Researcher: The binder covers a methionine-rich surface of the bacterial nucleoid-associated protein CL565_05015, formed by its N-terminal helix, a later helix and its C-terminal tail.

The target sequence is: MNMQGLMKKAQEMQKKMEQLQEELGDVEVTGTSGGGMVTVVMTCKGMTKSLKVAPELVSGDDKEMMEDLVVAAMNDARTKADAKMSEETQKAMQNMGIPPGALGGGLPF

The starting design, a 63-residue minibinder with two helices joined by a loop, is: SPAERKRRLGEAIYESLAPSLDRITPDLFRGYPEDHPARKAFTALADAMLAELARDIREELRR

The predicted pose of the binder on its target:
């Protein structure tokens, strides 16, 4: 591969990383609590997309319980988003065929 | 010399990628702690890309 081909390879790597960043940011997870009575959808970047609360919790007379279940569902979604982000990044490394490598503070050649 | 010029071009190619990858990681994980597992995994991916590019440059410089 000549130097012109290496420049093109570097540009392609940059584009692939930018595309991966966009794709990972759009991946959604679902957190739940109360056996599914509260459901939170969150992106892997941590943006909350939706909150759904079962009608019986809304019409019930236990506001504190509803609030606790919402917090639990949000925390469950966050945990899943964190794990999903790590998993998808690892899959992307394997799909690109790029072995784990060392970082250099200076040029490695 | 031609050899020195080729080496400087290899350095320029590497430096065209490395800063952009360093910028992408902080932007993607804005609001995450620095020790977050997903941040570490994404950083490892960026590092692997740079290592492969460096390996290919070294091979070309030996030719």
């Amino acid at each position: 591969m000549n130097m012109q081909g290496l420049m093109k390879k570097a540009q392609e790597m940059q584009k692939k990383m930018e595309q991966l960043q966009e794709e990972l940011g759009d991946v959604e997870v679902t957190g739940t609590s109360g056996g599914g009575m509260v459901t939170v959808v969150m992106t892997c970047k941590g943006m909350t997309k939706s909150l759904k609360v079962a009608p019986e919790l809304v019409s019930g007379d236990d506001k504190e319980m509803m609030e606790d279940l919402v917090v639990a569902a949000m925390n469950d979604a966050r945990t899943k988003a964190d794990a999903k982000m790590s998993e998808e990044t690892q899959k992307a490394m394997q799909n690109m065929g790029i072995p784990p490598g060392a970082l250099g503070g200076g040029l490695p050649f | 010399s031609p050899a020195e010029r080729k080496r400087r071009l290899g350095e320029a190619i590497y430096e065209s990628l490395a800063p952009s990858l360093d910028r992408i990681t902080p932007d993607l994980f804005r609001g995450y702690p620095e020790d977050h597992p997903a941040r570490k995994a994404f950083t490892a991916l960026a590092d692997a890309m740079l290592a492969e590019l460096a390996r290919d440059i070294r091979e070309e410089l030996r030719r």

What kind of evidence do we have?

Modeller: All the structures and effects on binding described here are computed by a structure prediction model, not measured in a laboratory. Each mutant is compared with the template, the best design up to that point.

Researcher: What happens with H to S at binder position 36 and M to L at 49?

Modeller: The predicted effect is positive, and both substitutions enter the template. In the loop, H36 rests against target D82, which serine only grazes, while binder P37 and the backbone of A38 now engage that aspartate. On the second helix, L49 keeps methionine's contacts with target M13, M17 and I98 but drops M96. A smaller residue may let the loop settle closer, though either substitution could be responsible.

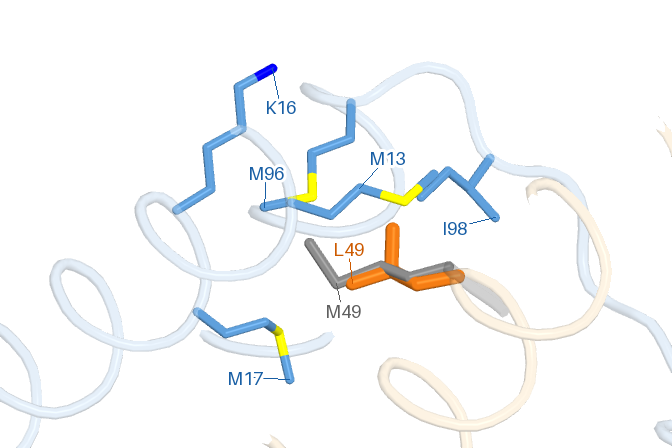
M to L at 49, with the old side chain gray, the new one orange, and target residues including M13, M17 and I98 blue. Each close-up shows one of several predicted models, with close polar atoms joined by dashes; a bond that most other predictions lack is treated as absent in the text.

Researcher: And A to G at 38 with K to R at 40?

Modeller: The predicted effect is neutral, so the template stays. At the start of the second helix, glycine keeps the backbone hydrogen bond to target D82 but gives up alanine's packing against D82 and M85. Neither residue at 40 has a lasting target contact. Gains and losses elsewhere may cancel.

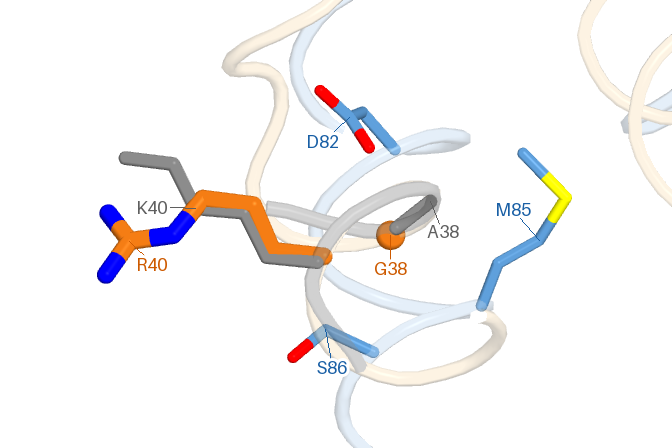
A to G at 38 and K to R at 40, with target D82, M85 and S86.

Researcher: What about L to Q at 9, again with K to R at 40?

Modeller: Essentially no change is predicted, and neither is kept. Glutamine on the first helix lies against target M3 as leucine does, suggesting that this contact tolerates a polar side chain. Binder R40 again finds no steady partner.

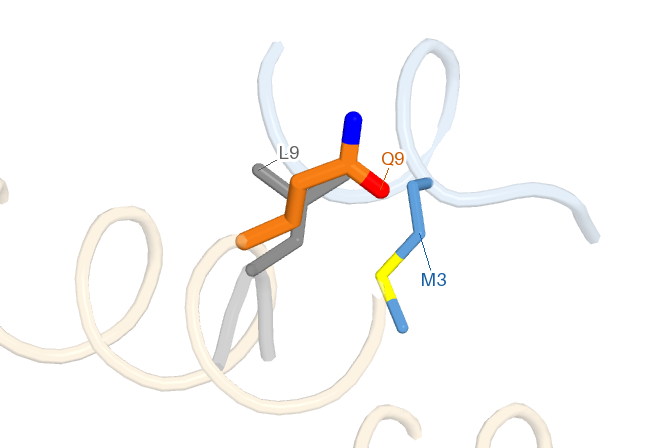
L to Q at 9, beside target M3.

Researcher: How does D to L at 47 with A to L at 48 fare?

Modeller: The predicted effect is strongly negative, and the mutant is dropped. On the second helix, D47 has no stable target contact and A48 only brushes target I98 and P99. The leucines reach further into the target's tail, 47 to L107 and 48 to I98, A102 and L103. But the binder shifts, and its first helix loses contacts with target M3 and F109. The added hydrophobic packing seems to compete with the existing arrangement.

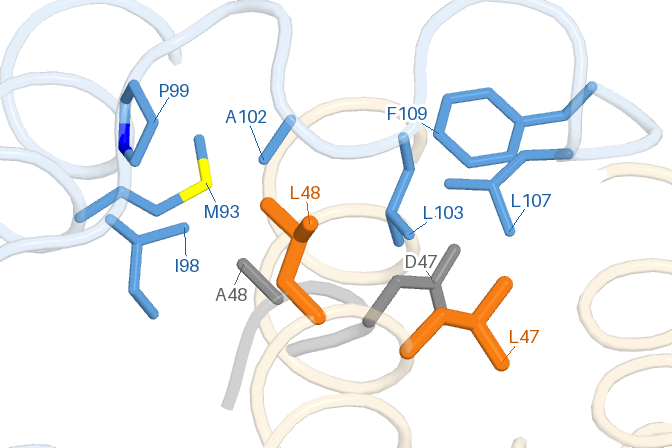
D to L at 47 and A to L at 48, with target I98, A102, L103 and L107.

Researcher: What of L to F at 21 and P to R at 26?

Modeller: This pair has a positive predicted effect and joins the template. On the first helix, L21 touches target M17, whereas phenylalanine spans M13, Q14 and M17. Flexible, sulfur-containing methionine side chains generally pack well around aromatic rings. Position 26 has no persistent contact either way, but removing a proline could alter the helix, so the ring cannot take sole credit.

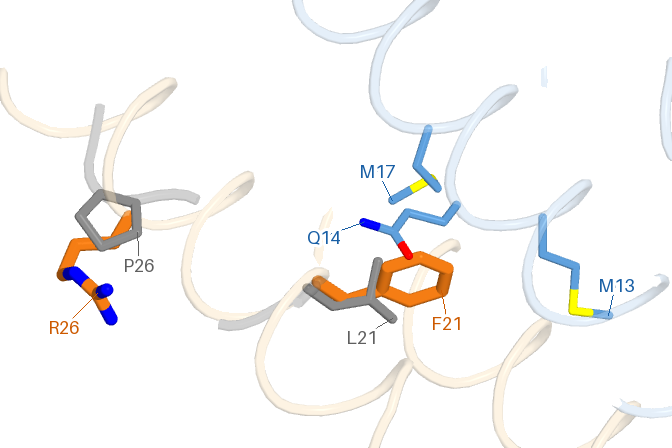
L to F at 21 and P to R at 26, with target M13, Q14 and M17.

Researcher: And Y to L at 14?

Modeller: The prediction hardly moves, and tyrosine stays. From the first helix it leans on target L107, while leucine makes no steady contact. Other contacts with target P108 and F109 also disappear, which suggests that this packing against the tail contributes little.

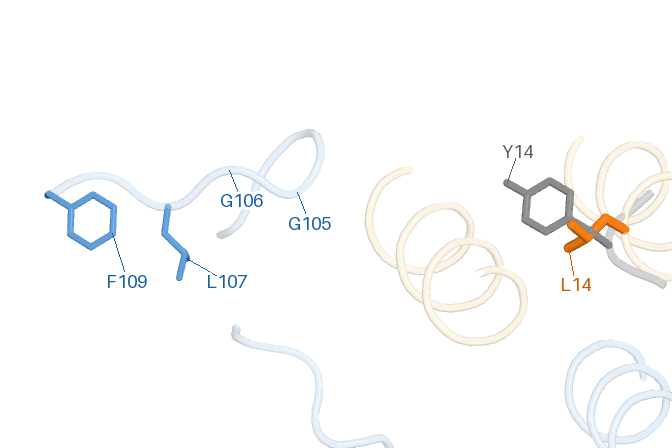
Y to L at 14, with target G105, G106, L107 and F109.

Researcher: What does A to G at 38 do alone?

Modeller: Its predicted effect is positive, and glycine is carried forward. Alanine's packing against target D82, M85 and S86 goes, but the backbone hydrogen bond to D82 remains. Binder Y32 now meets target R78, and binder A41 meets target S86. Removing the methyl group may let these neighbours approach. The same substitution is neutral alongside R40 on the earlier template, so the benefit appears to depend on context.

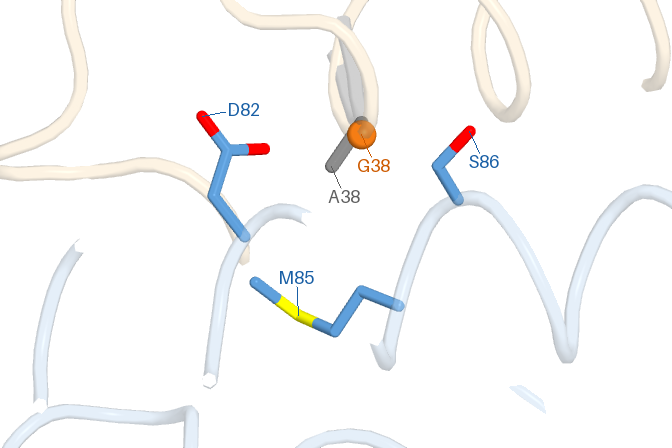
A to G at 38, beside target D82, M85 and S86.

Researcher: How about F to S at 42?

Modeller: The predicted effect is negative, so phenylalanine remains. Its ring extends from the second helix to target M17, L20, L24 and T89, bridging both target helices. Serine scarcely reaches M17 and T89, and binder L28 and L49 lose packing too. A small polar group probably leaves this largely hydrophobic hollow unfilled.

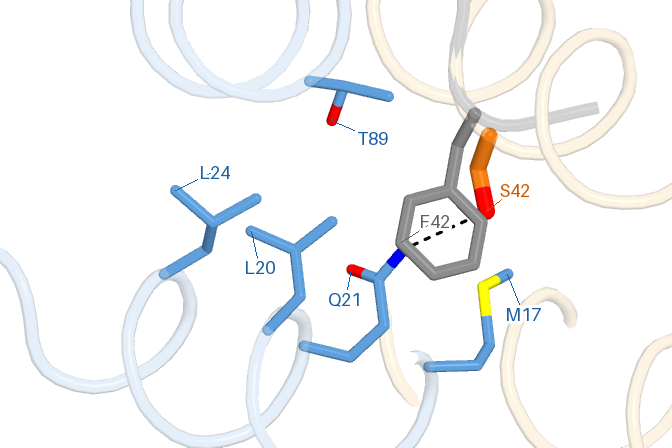
F to S at 42, among target M17, L20, L24 and T89.

Researcher: And L to Y at 28 with L to Q at 45?

Modeller: A large negative effect is predicted, and both leucines stay. On the first helix, tyrosine retains leucine's contacts with target Q21 and L24, trades M85 for K45, and hydrogen-bonds to the backbone of L24 and G25. On the second, glutamine keeps target T89 and M93 but loses M17. Binder Y32 also lets go of target C44, R78 and D82. The bulky ring may displace the loop, or glutamine may be costly to bury among methionines.

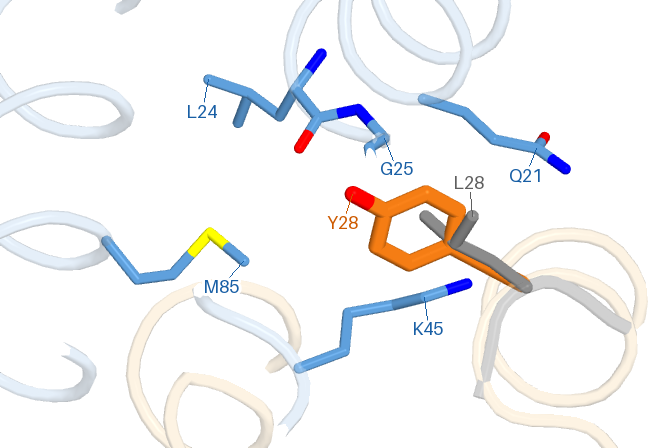
L to Y at 28, with the old binder laid onto the new pose, near target Q21, L24, G25, K45 and M85.

Researcher: What follows from G to Q at 10 and S to H at 20?

Modeller: The predicted effect is negative, and neither first-helix substitution is kept. G10 lightly touches target M3 and F109, while glutamine has no lasting partner. S20 only skims target Q14, whereas histidine packs against it and hydrogen-bonds to E18. Packing around target M3 and L6 is also reshuffled, but the contacts do not clearly explain the decline.

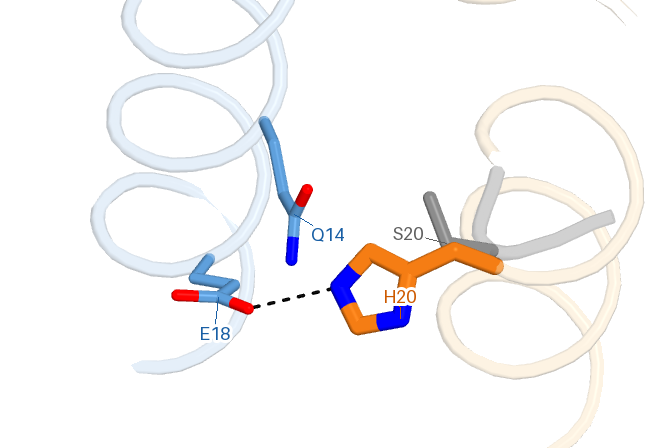
S to H at 20, beside target Q14 and E18.

Researcher: And A to F at 44?

Modeller: It comes out neutral in the prediction, leaving the template as it is. Alanine on the second helix just reaches target M93, and phenylalanine covers M93, A102 and L103. The latter two lie in the tail, which may be too mobile to reward extra packing.

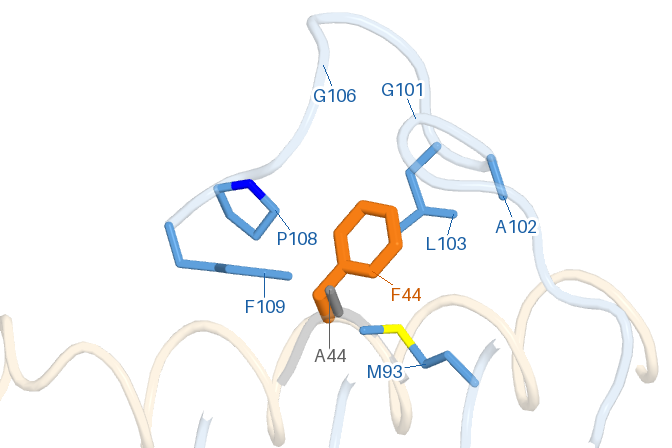
A to F at 44, with target residues including M93, A102 and L103.

Researcher: What about E to Q at 52?

Modeller: No appreciable effect is predicted, and glutamate stays. Both side chains lie along target K9 and M13 from the second helix, but glutamine cannot form the salt bridge to K9. That bridge seems dispensable, perhaps because binder D56 pairs with the same lysine.

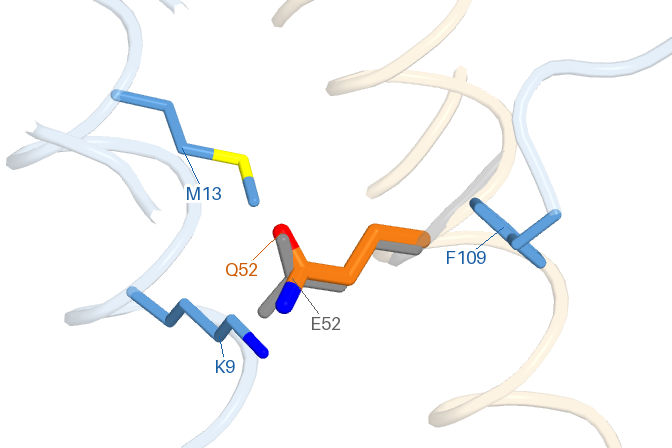
E to Q at 52, with target K9, M13 and F109.

Researcher: How does S to H at 36 with G to A at 38 compare?

Modeller: Restoring these starting residues has a strongly negative predicted effect, so the template holds. Histidine hydrogen-bonds to target D82 as serine does, and presses against it as well. Alanine touches target M85 but lacks glycine's backbone bond to D82, and binder A41 comes away from target S86 and T89. Together, the larger side chains plausibly prop this corner off the target helix.

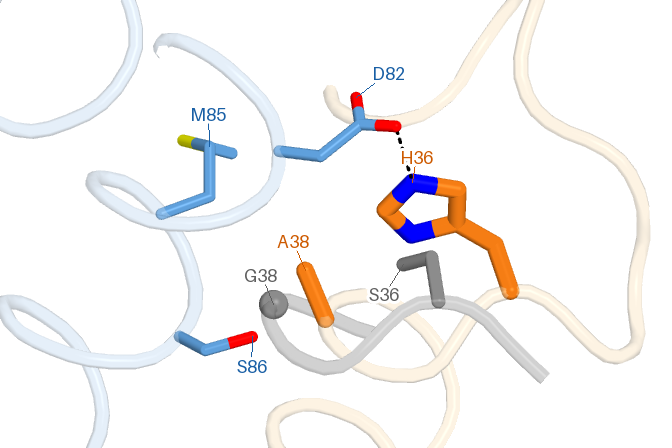
S to H at 36 and G to A at 38, with target D82, M85 and S86.

Researcher: And R to M at 30 with S to E at 36, both in the loop?

Modeller: The predicted effect is negative by a wide margin, and both are discarded. Methionine loses arginine's faint contact with target R78. Glutamate replaces serine's hydrogen bond to target D82 with a negative charge close to that aspartate. Repulsion is a likely cause, although position 30 may contribute.

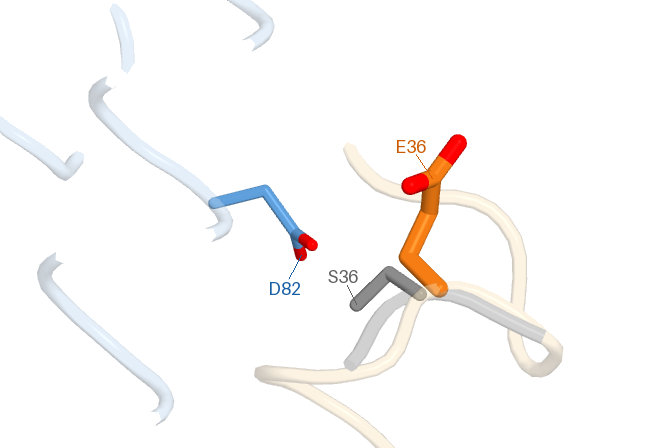
S to E at 36, beside target D82.

Researcher: What happens with F to N at 21 and D to V at 56?

Modeller: This mutant has a negative predicted effect and is set aside. Asparagine keeps the ring's contact with target M17 but loses M13. On the second helix, valine still touches target L6 and K9, but without aspartate's salt bridge, and binder E52 loses its own bridge to K9. Thinner methionine packing and an unpaired lysine could each matter.

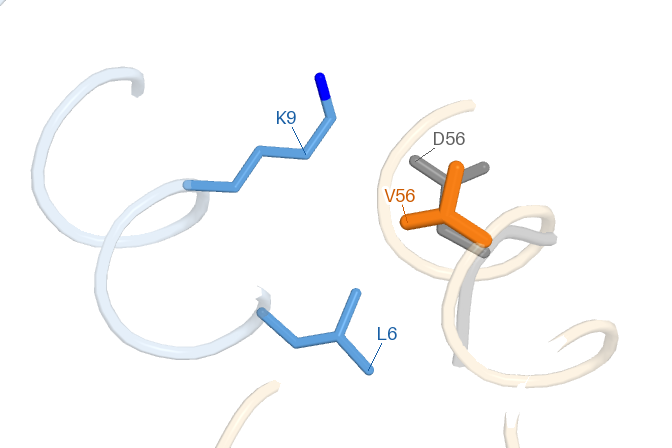
D to V at 56, beside target L6 and K9.

Researcher: And L to F at 28 with L to H at 45?

Modeller: The predicted effect is strongly negative, so the leucines remain. Phenylalanine adds target G25 and K45 to leucine's contacts. Histidine keeps target T89 and M93 and gains L20, A92 and M96, but loses M17. Meanwhile binder I24 separates from target M17 and E18, and binder F42 from target T89. As with tyrosine and glutamine here, bulk at 28 or polarity at 45 may disturb the surrounding fit.

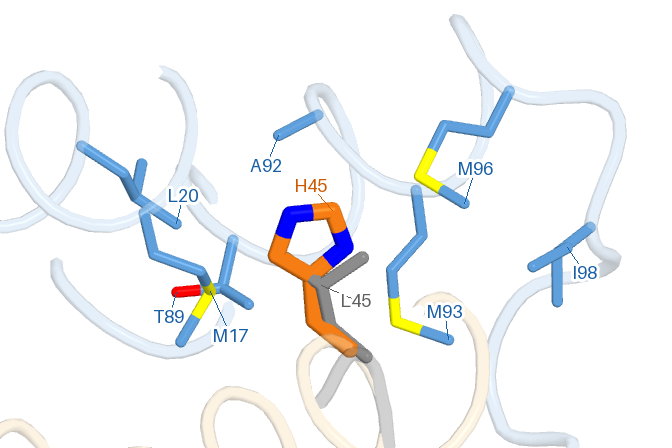
L to H at 45, among target M17, L20, T89, M93 and M96.

Researcher: Which design is best overall?

Modeller: The template carrying L to F at 21, P to R at 26, H to S at 36, A to G at 38 and M to L at 49. Relative to the start, the predicted effect is strongly positive, and the interface is modelled with confidence, though real binding is unknown.

Its sequence is: SPAERKRRLGEAIYESLAPSFDRITRDLFRGYPEDSPGRKAFTALADALLAELARDIREELRR

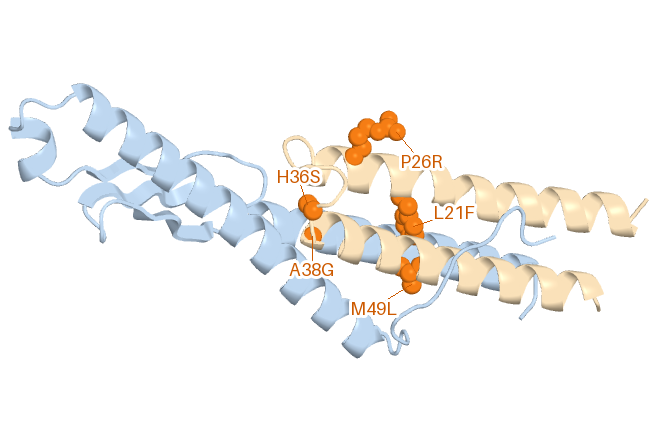
The whole final complex, with the target pale blue, the binder pale orange, and side chains that differ from the start as orange spheres.

Researcher: What does this target want from a binder?

Modeller: The predictions favor a hydrophobic centre, with binder F21, L28, F42, L45 and L49 covering target M13, M17, L20, L24, M85, T89 and M93. The case for a large nonpolar residue is most direct at 42, since the others change only in pairs. Near target D82, they favor small, uncharged residues: serine at 36 and glycine at 38, both hydrogen-bonding to it. They also appear to favor keeping an acidic partner for target K9, although the charge at binder 52 alone can go.

They disfavor an acid at 36, added bulk at 36 and 38 together, and an aromatic at 28 combined with a polar residue at 45. Extra hydrophobic bulk toward the target's tail brings no predicted gain at 44 and a large loss at 47 and 48, so judge any new contact by what it displaces.